# Designing a minibinder against a DUF3992 domain-containing protein

The binder covers a surface made of β-strands and the loops beside them on a DUF3992 domain-containing protein from Bacillaceae. The strands present several hydrophobic side chains, while the loops contribute glycines and acidic residues. The binder, a 77-residue miniprotein, meets this surface with its first and third helices.

Target sequence: MVRCWCEENGDMFYSDDFCGNFTIDCGEEPESVWESELVVTGTVSVYYAKGCSDGLLVTILLDGNLQQSFIVPLAIESAYGNTRSFTVREFNEIQITCIGEGEQSCAGTYCINAHYFRNQES

Starting design: NIYFEFDYDNLFTSAIYLILAFYKINKKLKSKEDIKIMISYVEEMLSLLDKLPKYEEIEDAKKGLNVVLRILRKKLQ

The two are predicted to dock like this:
């Protein structure tokens, strides 16, 4: 039996797209590129346009706890960047680390197709 | 002193946390003793991951750890 909790509890179901550009120095602390007060389900896409690093380490967190991680590799043999995507059931933060060293940076774009419930205010 | 404890029930997660831990302390990591400790952790994790099937997640973690290892070894010289 399947039930839609949004109808029974007065909750509104939302589907939002969040996108942003990032420039992250190589060898620096992980950078939080997206945070939310709400826990979402969604697909996270990260595009690594160019940089010093062999890859971007993407870490997807729920209140500091690792939910998923992946590397977006640098497309060394192509003039174009690489994109990796992953669907995660519960998260409220995305961190990106430019794995490498030196004084250069990693540049790219992230997008999230996020789904969540929010209580309707009377 | 540097201390890291592996979760042997989820080596993938431990590997990711080890990579993140390195980048969180990288700028402060100056002691030769501390660098050697980190190298020991990274080498041990790589050895453990080598015993697992070559799933994409595991190979990604190994790639990240190898980058960290190269940086650590360079710092030691």
């Amino acid at each position: 039996m399947v039930r839609c909790w949004c109808e029974e509890n007065g909750d509104m179901f939302y589907s939002d797209d969040f996108c942003g550009n990032f420039t992250i120095d190589c060898g620096e602390e992980p950078e939080s590129v997206w945070e939310s007060e709400l826990v979402v389900t969604g697909t996270v896409s990260v595009y690594y346009a160019k940089g010093c690093s062999d890859g971007l380490l993407v870490t997807i967190l729920l209140d500091g706890n690792l939910q998923q991680s992946f590397i977006v590799p640098l497309a060394i043999e192509s003039a174009y960047g690489n994109t990796r995507s992953f669907t995660v059931r519960e998260f409220n933060e995305i961190q990106i680390t430019c794995i490498g060293e030196g004084e250069q940076s990693c540049a790219g774009t992230y997008c999230i197709n996020a789904h969540y419930f929010r209580n309707q205010e009377s | 002193n540097i201390y890291f404890e592996f979760d042997y029930d989820n080596l993938f997660t431990s590997a990711i946390y080890l990579i993140l831990a390195f980048y969180k302390i990288n700028k402060k990591l100056k002691s030769k003793e501390d660098i050697k400790i980190m190298i020991s952790y990274v080498e041990e994790m790589l050895s453990l991951l080598d015993k697992l099937p070559k799933y994409e997640e595991i190979e990604d973690a190994k790639k990240g750890l190898n980058v960290v290892l190269r940086i650590l070894r360079k710092k030691l010289q």

Every structure here is computed, and every binding outcome is inferred from those structures rather than measured. Each step mutates the best design so far and is compared with it.

## Helix 1 and the loops around target Pro30 and Gly100

The first step, L20M in helix 1, is predicted to weaken binding. Methionine lies against target Pro30 and Thr59 just as leucine does, but binder Asp60 loses its hydrogen bond to the backbone of target Ile71. The more flexible side chain may seat the binder less precisely, and Leu20 stays.

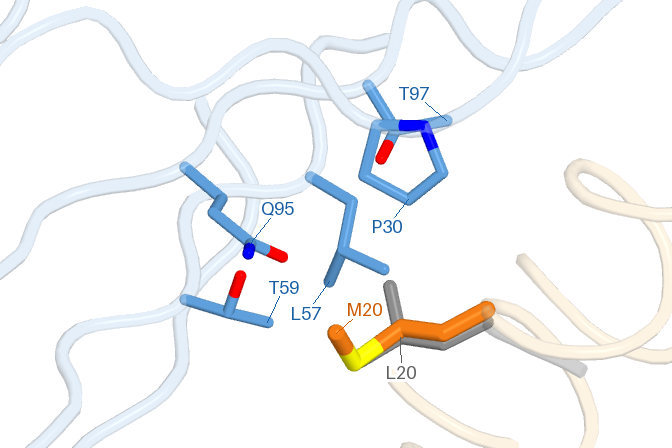
L20M near target Pro30 and Thr59, with the old side chain in gray, the new one in orange and target residues in blue. The close-ups each come from a single predicted structure, whose polar contacts are dashed; the description keeps to bonds found in a majority of the models.

Y23L, one turn along the helix, has a strongly negative predicted effect. Binder Tyr23 rests against target Gly27, Thr97 and Ile99 and hydrogen-bonds to the backbone of Gly100. With leucine, the binder has no reliably modelled position on the target. The ring's reach and its hydroxyl probably both contribute, and tyrosine is retained.

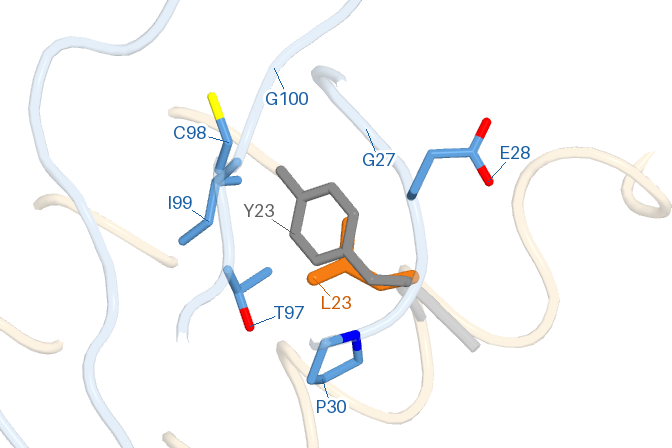
Y23L with target Gly27, Thr97, Ile99 and Gly100.

I71N, in helix 3, is expected to reduce affinity. The binder's isoleucine touches target Gly100 and Glu101, whereas asparagine reaches only Glu101, and binder Tyr17 also stops packing against target Leu66. A nonpolar side chain seems to cover this loop better, so isoleucine remains.

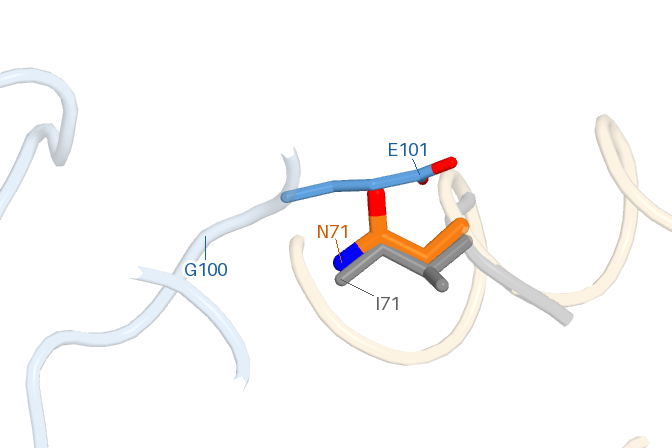
I71N beside target Gly100 and Glu101.

## Around the target's Ser69–Ile71 strand

With F12L in helix 1, the design is predicted to bind more tightly. Binder Phe12 leans on target Ser69, while leucine makes no lasting contact with the target. The contacts do not explain the gain, though a smaller residue might let the helix settle more comfortably. F12L is carried forward.

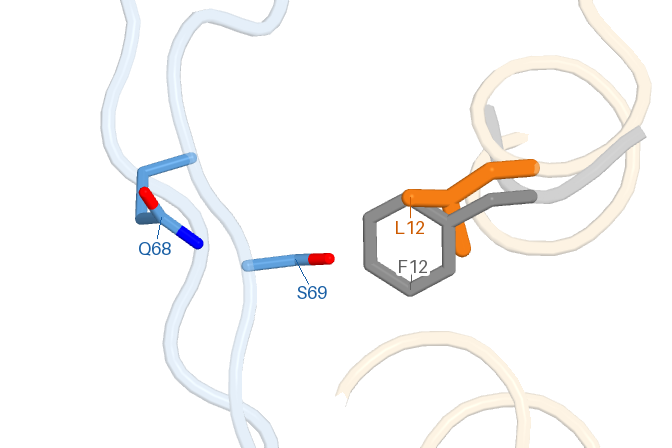
F12L near target Gln68 and Ser69.

D60F, in helix 3, is expected to reduce affinity sharply. Binder Asp60 touches target Ile71, hydrogen-bonds to its backbone and forms a salt bridge with target Arg84. Phenylalanine preserves only the packing, having no group for either polar interaction. Binder Asn26 also loses its hydrogen bond to the backbone of target Gly27, and the mutation is discarded.

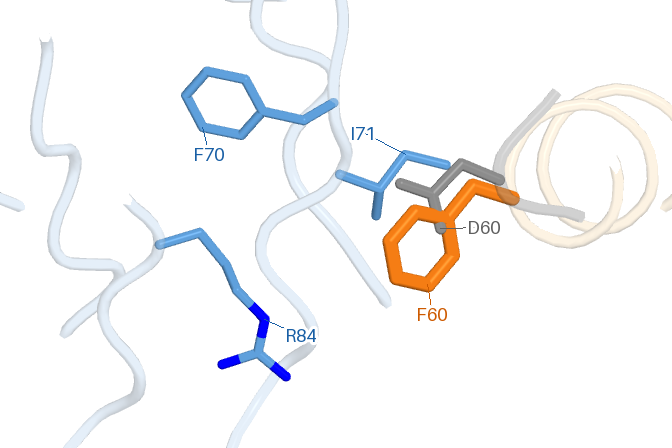
D60F with target Phe70, Ile71 and Arg84.

## Positions facing away from the target

S14T leaves predicted binding essentially unchanged. Neither serine nor threonine at this helix 1 position steadily touches the target, so the added methyl group presumably has little to act on. The design keeps Ser14.

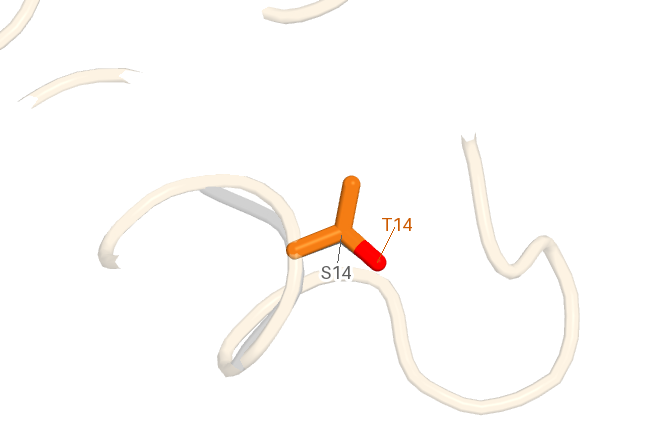
S14T, with no target residue close enough to be drawn.

For E57N, in helix 3, the predicted effect is large and positive. Neither side chain has a persistent target contact, so direct interactions cannot account for it. Removing a negative charge might ease repulsion from an acidic target, or from nearby acidic residues of the binder itself, but this is conjecture. The best design so far now carries F12L/E57N.

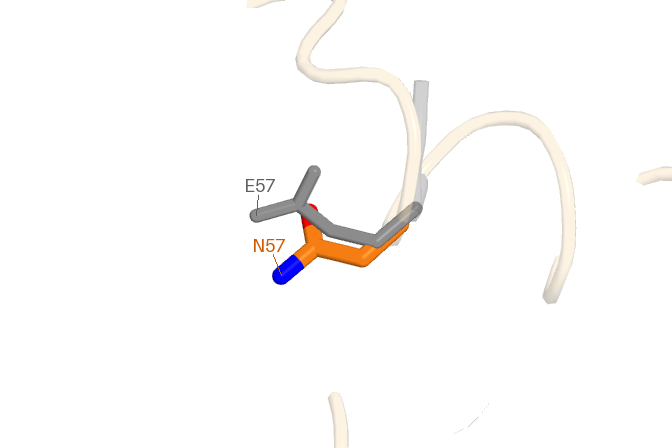
E57N, with no target residue near enough to appear.

## Helix 1 over target Leu57 and Leu66

The I19P variant is predicted to bind far more weakly. Binder Ile19 makes a hydrophobic contact with target Leu57, and with proline no dependable bound arrangement emerges. Proline lacks the backbone NH that helical hydrogen bonding requires, so it probably distorts helix 1 as well as removing the contact. Ile19 is kept.

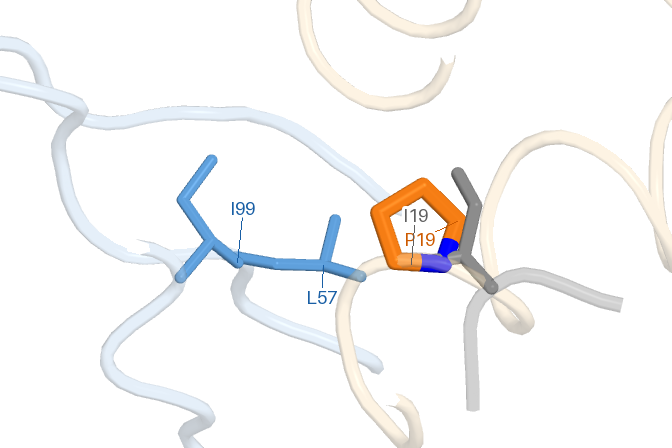
I19P, with the variant laid onto the earlier design's pose, near target Leu57 and Ile99.

I16W is expected to lower affinity greatly. Binder Ile16 sits against target Leu66 and Ser69, and tryptophan extends this reach to target Leu57 and Ile71. Its neighbours, however, pull away: binder Thr13 leaves target Leu66, binder Ile19 leaves target Leu57, and binder Tyr17 loses a hydrogen bond to the backbone of target Gly64. The bulky ring apparently props the helix off the surface, and it is not adopted.

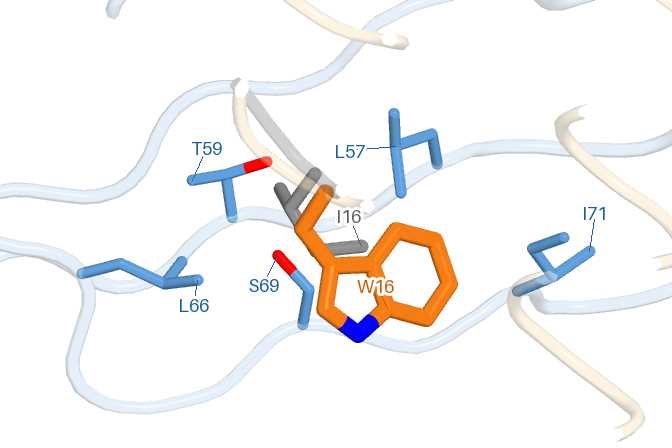
I16W among target Leu57, Leu66, Ser69 and Ile71.

## Helix 3 between target Asp54 and Arg84

R70H has a markedly negative predicted effect. In the best design so far, binder Arg70 forms a salt bridge with target Asp54. Histidine, shorter and mostly uncharged, only grazes target Glu101, and binder Val67 also loses contact with Asp54. Arginine stays, seemingly as a tether to this loop.

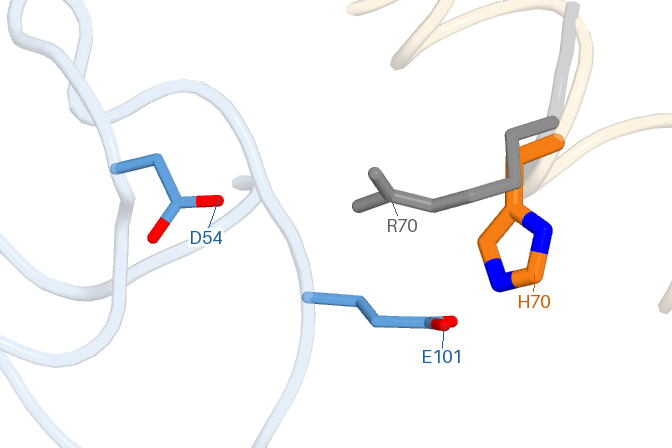
R70H with target Asp54 and Glu101.

D60N is predicted to bind much more weakly. Asparagine resembles aspartate in shape and still touches target Ile71, but it makes neither the backbone hydrogen bond nor the salt bridge to target Arg84. Other helix 3 contacts go too: binder Glu56 parts from Arg84, and binder Val67 and Arg70 from target Asp54. This suggests that the charge of Asp60 helps position the whole helix, and the aspartate is retained.

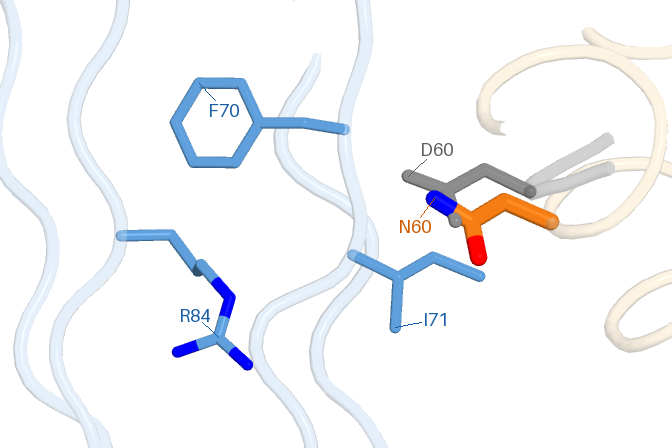
D60N beside target Ile71 and Arg84.

R70K is expected to reduce affinity. Lysine preserves the positive charge, yet it forms no steady target contact in place of the salt bridge to target Asp54. Taken with the histidine result, this points to a need for arginine's length and broad guanidinium group, so Arg70 remains.

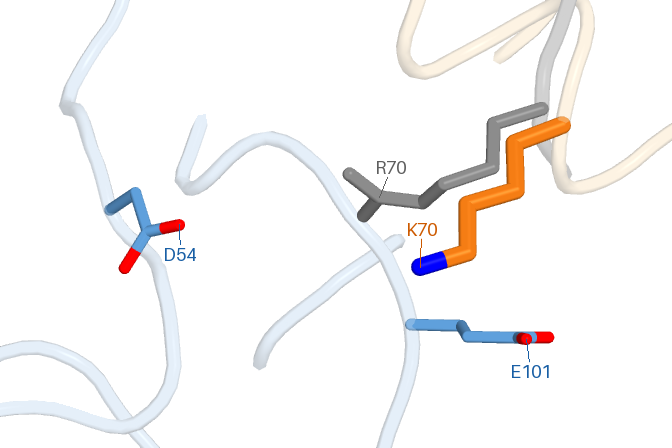
R70K near target Asp54 and Glu101.

The predicted effect of D60T is strongly negative. Threonine nestles against target Phe70 and Ile71 but gives up both of aspartate's polar interactions. Binder Thr13, Glu56 and Val67 also lose their respective contacts with target Leu66, Arg84 and Asp54. Asp60 stays, since aromatic, amide and hydroxyl side chains all appear unable to stand in for its carboxylate.

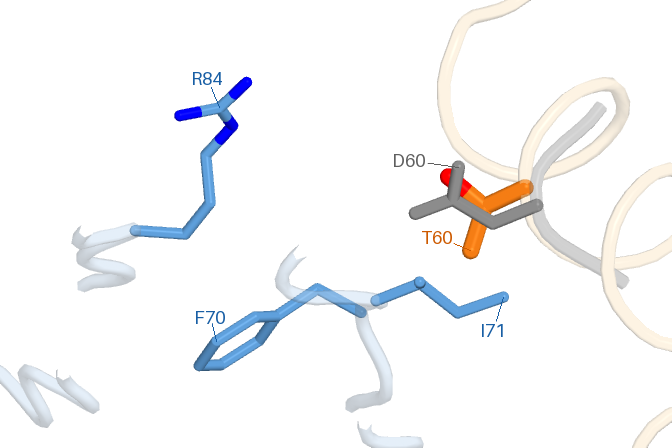
D60T with target Phe70, Ile71 and Arg84.

E56D makes no appreciable difference to predicted binding. Binder Glu56 forms a salt bridge with target Arg84, which the shorter aspartate does not sustain. That bridge therefore seems dispensable, perhaps because binder Asp60 pairs with the same arginine. With nothing gained, Glu56 is left in place.

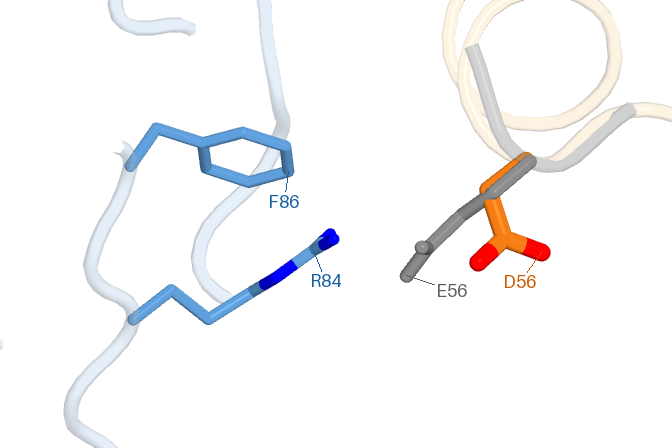
E56D near target Arg84 and Phe86.

With E56R, the design is predicted to bind more weakly. A positive charge now sits close to target Arg84 where the salt bridge was, and binder Val67 and Arg70 lose their hold on target Asp54. Because losing the bridge is tolerated with aspartate, repulsion is the likelier cause. The mutation is dropped.

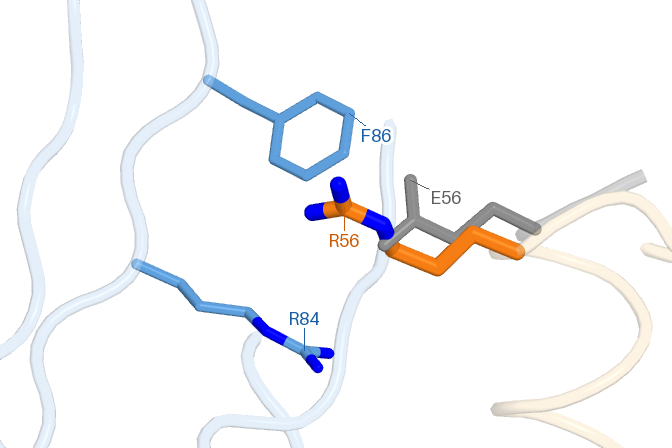
E56R near target Arg84 and Phe86.

K63Y is expected to enhance affinity. Binder Lys63 touches only target Ile71. Tyrosine keeps that contact, adds packing against target Asp54 and Ile99, and hydrogen-bonds to the backbone of Asp54. Its ring plausibly fills the space between the isoleucines while its hydroxyl secures the loop. K63Y is carried forward.

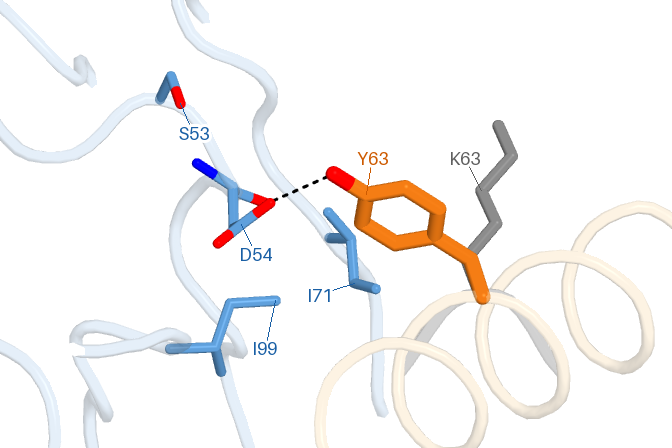
K63Y among target Asp54, Ile71 and Ile99.

## The complete interface

The best design overall carries F12L/E57N/K63Y. It is predicted to bind far more tightly than the starting design, and its interface is modelled with confidence.

Final design: NIYFEFDYDNLLTSAIYLILAFYKINKKLKSKEDIKIMISYVEEMLSLLDKLPKYENIEDAKYGLNVVLRILRKKLQ

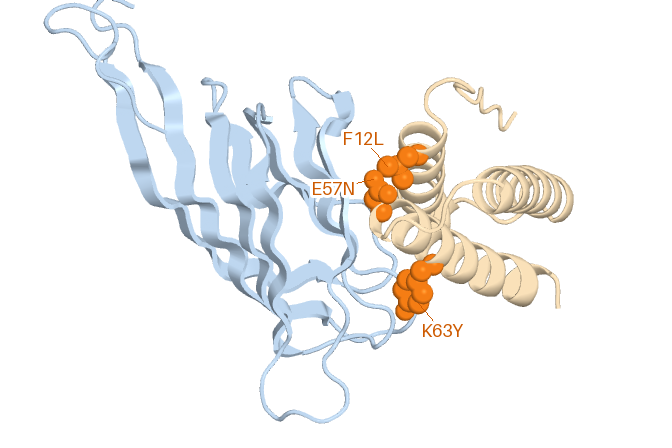
The final complex, with the target in pale blue, the binder in pale orange and the side chains that differ from the start as orange spheres.

## What this target wants from a binder

On helix 1, the predictions favor medium-sized, branched hydrophobic residues: Ile16, Ile19 and Leu20 cover target Leu66, Leu57, Thr59 and Pro30. Binder Tyr23 adds a ring against target Thr97 and Ile99 and a hydrogen bond to the Gly100 backbone. Leucine is preferred to phenylalanine at binder position 12.

On helix 3, they favor aspartate at position 60 for target Arg84 and the Ile71 backbone, tyrosine at 63 and arginine at 70 for the loop bearing target Asp54, and isoleucine at 71 against target Gly100 and Glu101. Binder position 56 accepts either acidic residue. At position 57, asparagine is strongly preferred to glutamate despite making no steady contact.

The predictions argue against excess bulk at binder position 16, proline at 19, methionine at 20, leucine at 23, a positive charge at 56, a neutral residue at 60, a shorter basic residue at 70 and asparagine at 71. Added contacts appear most useful when they leave the existing packing and hydrogen bonds intact.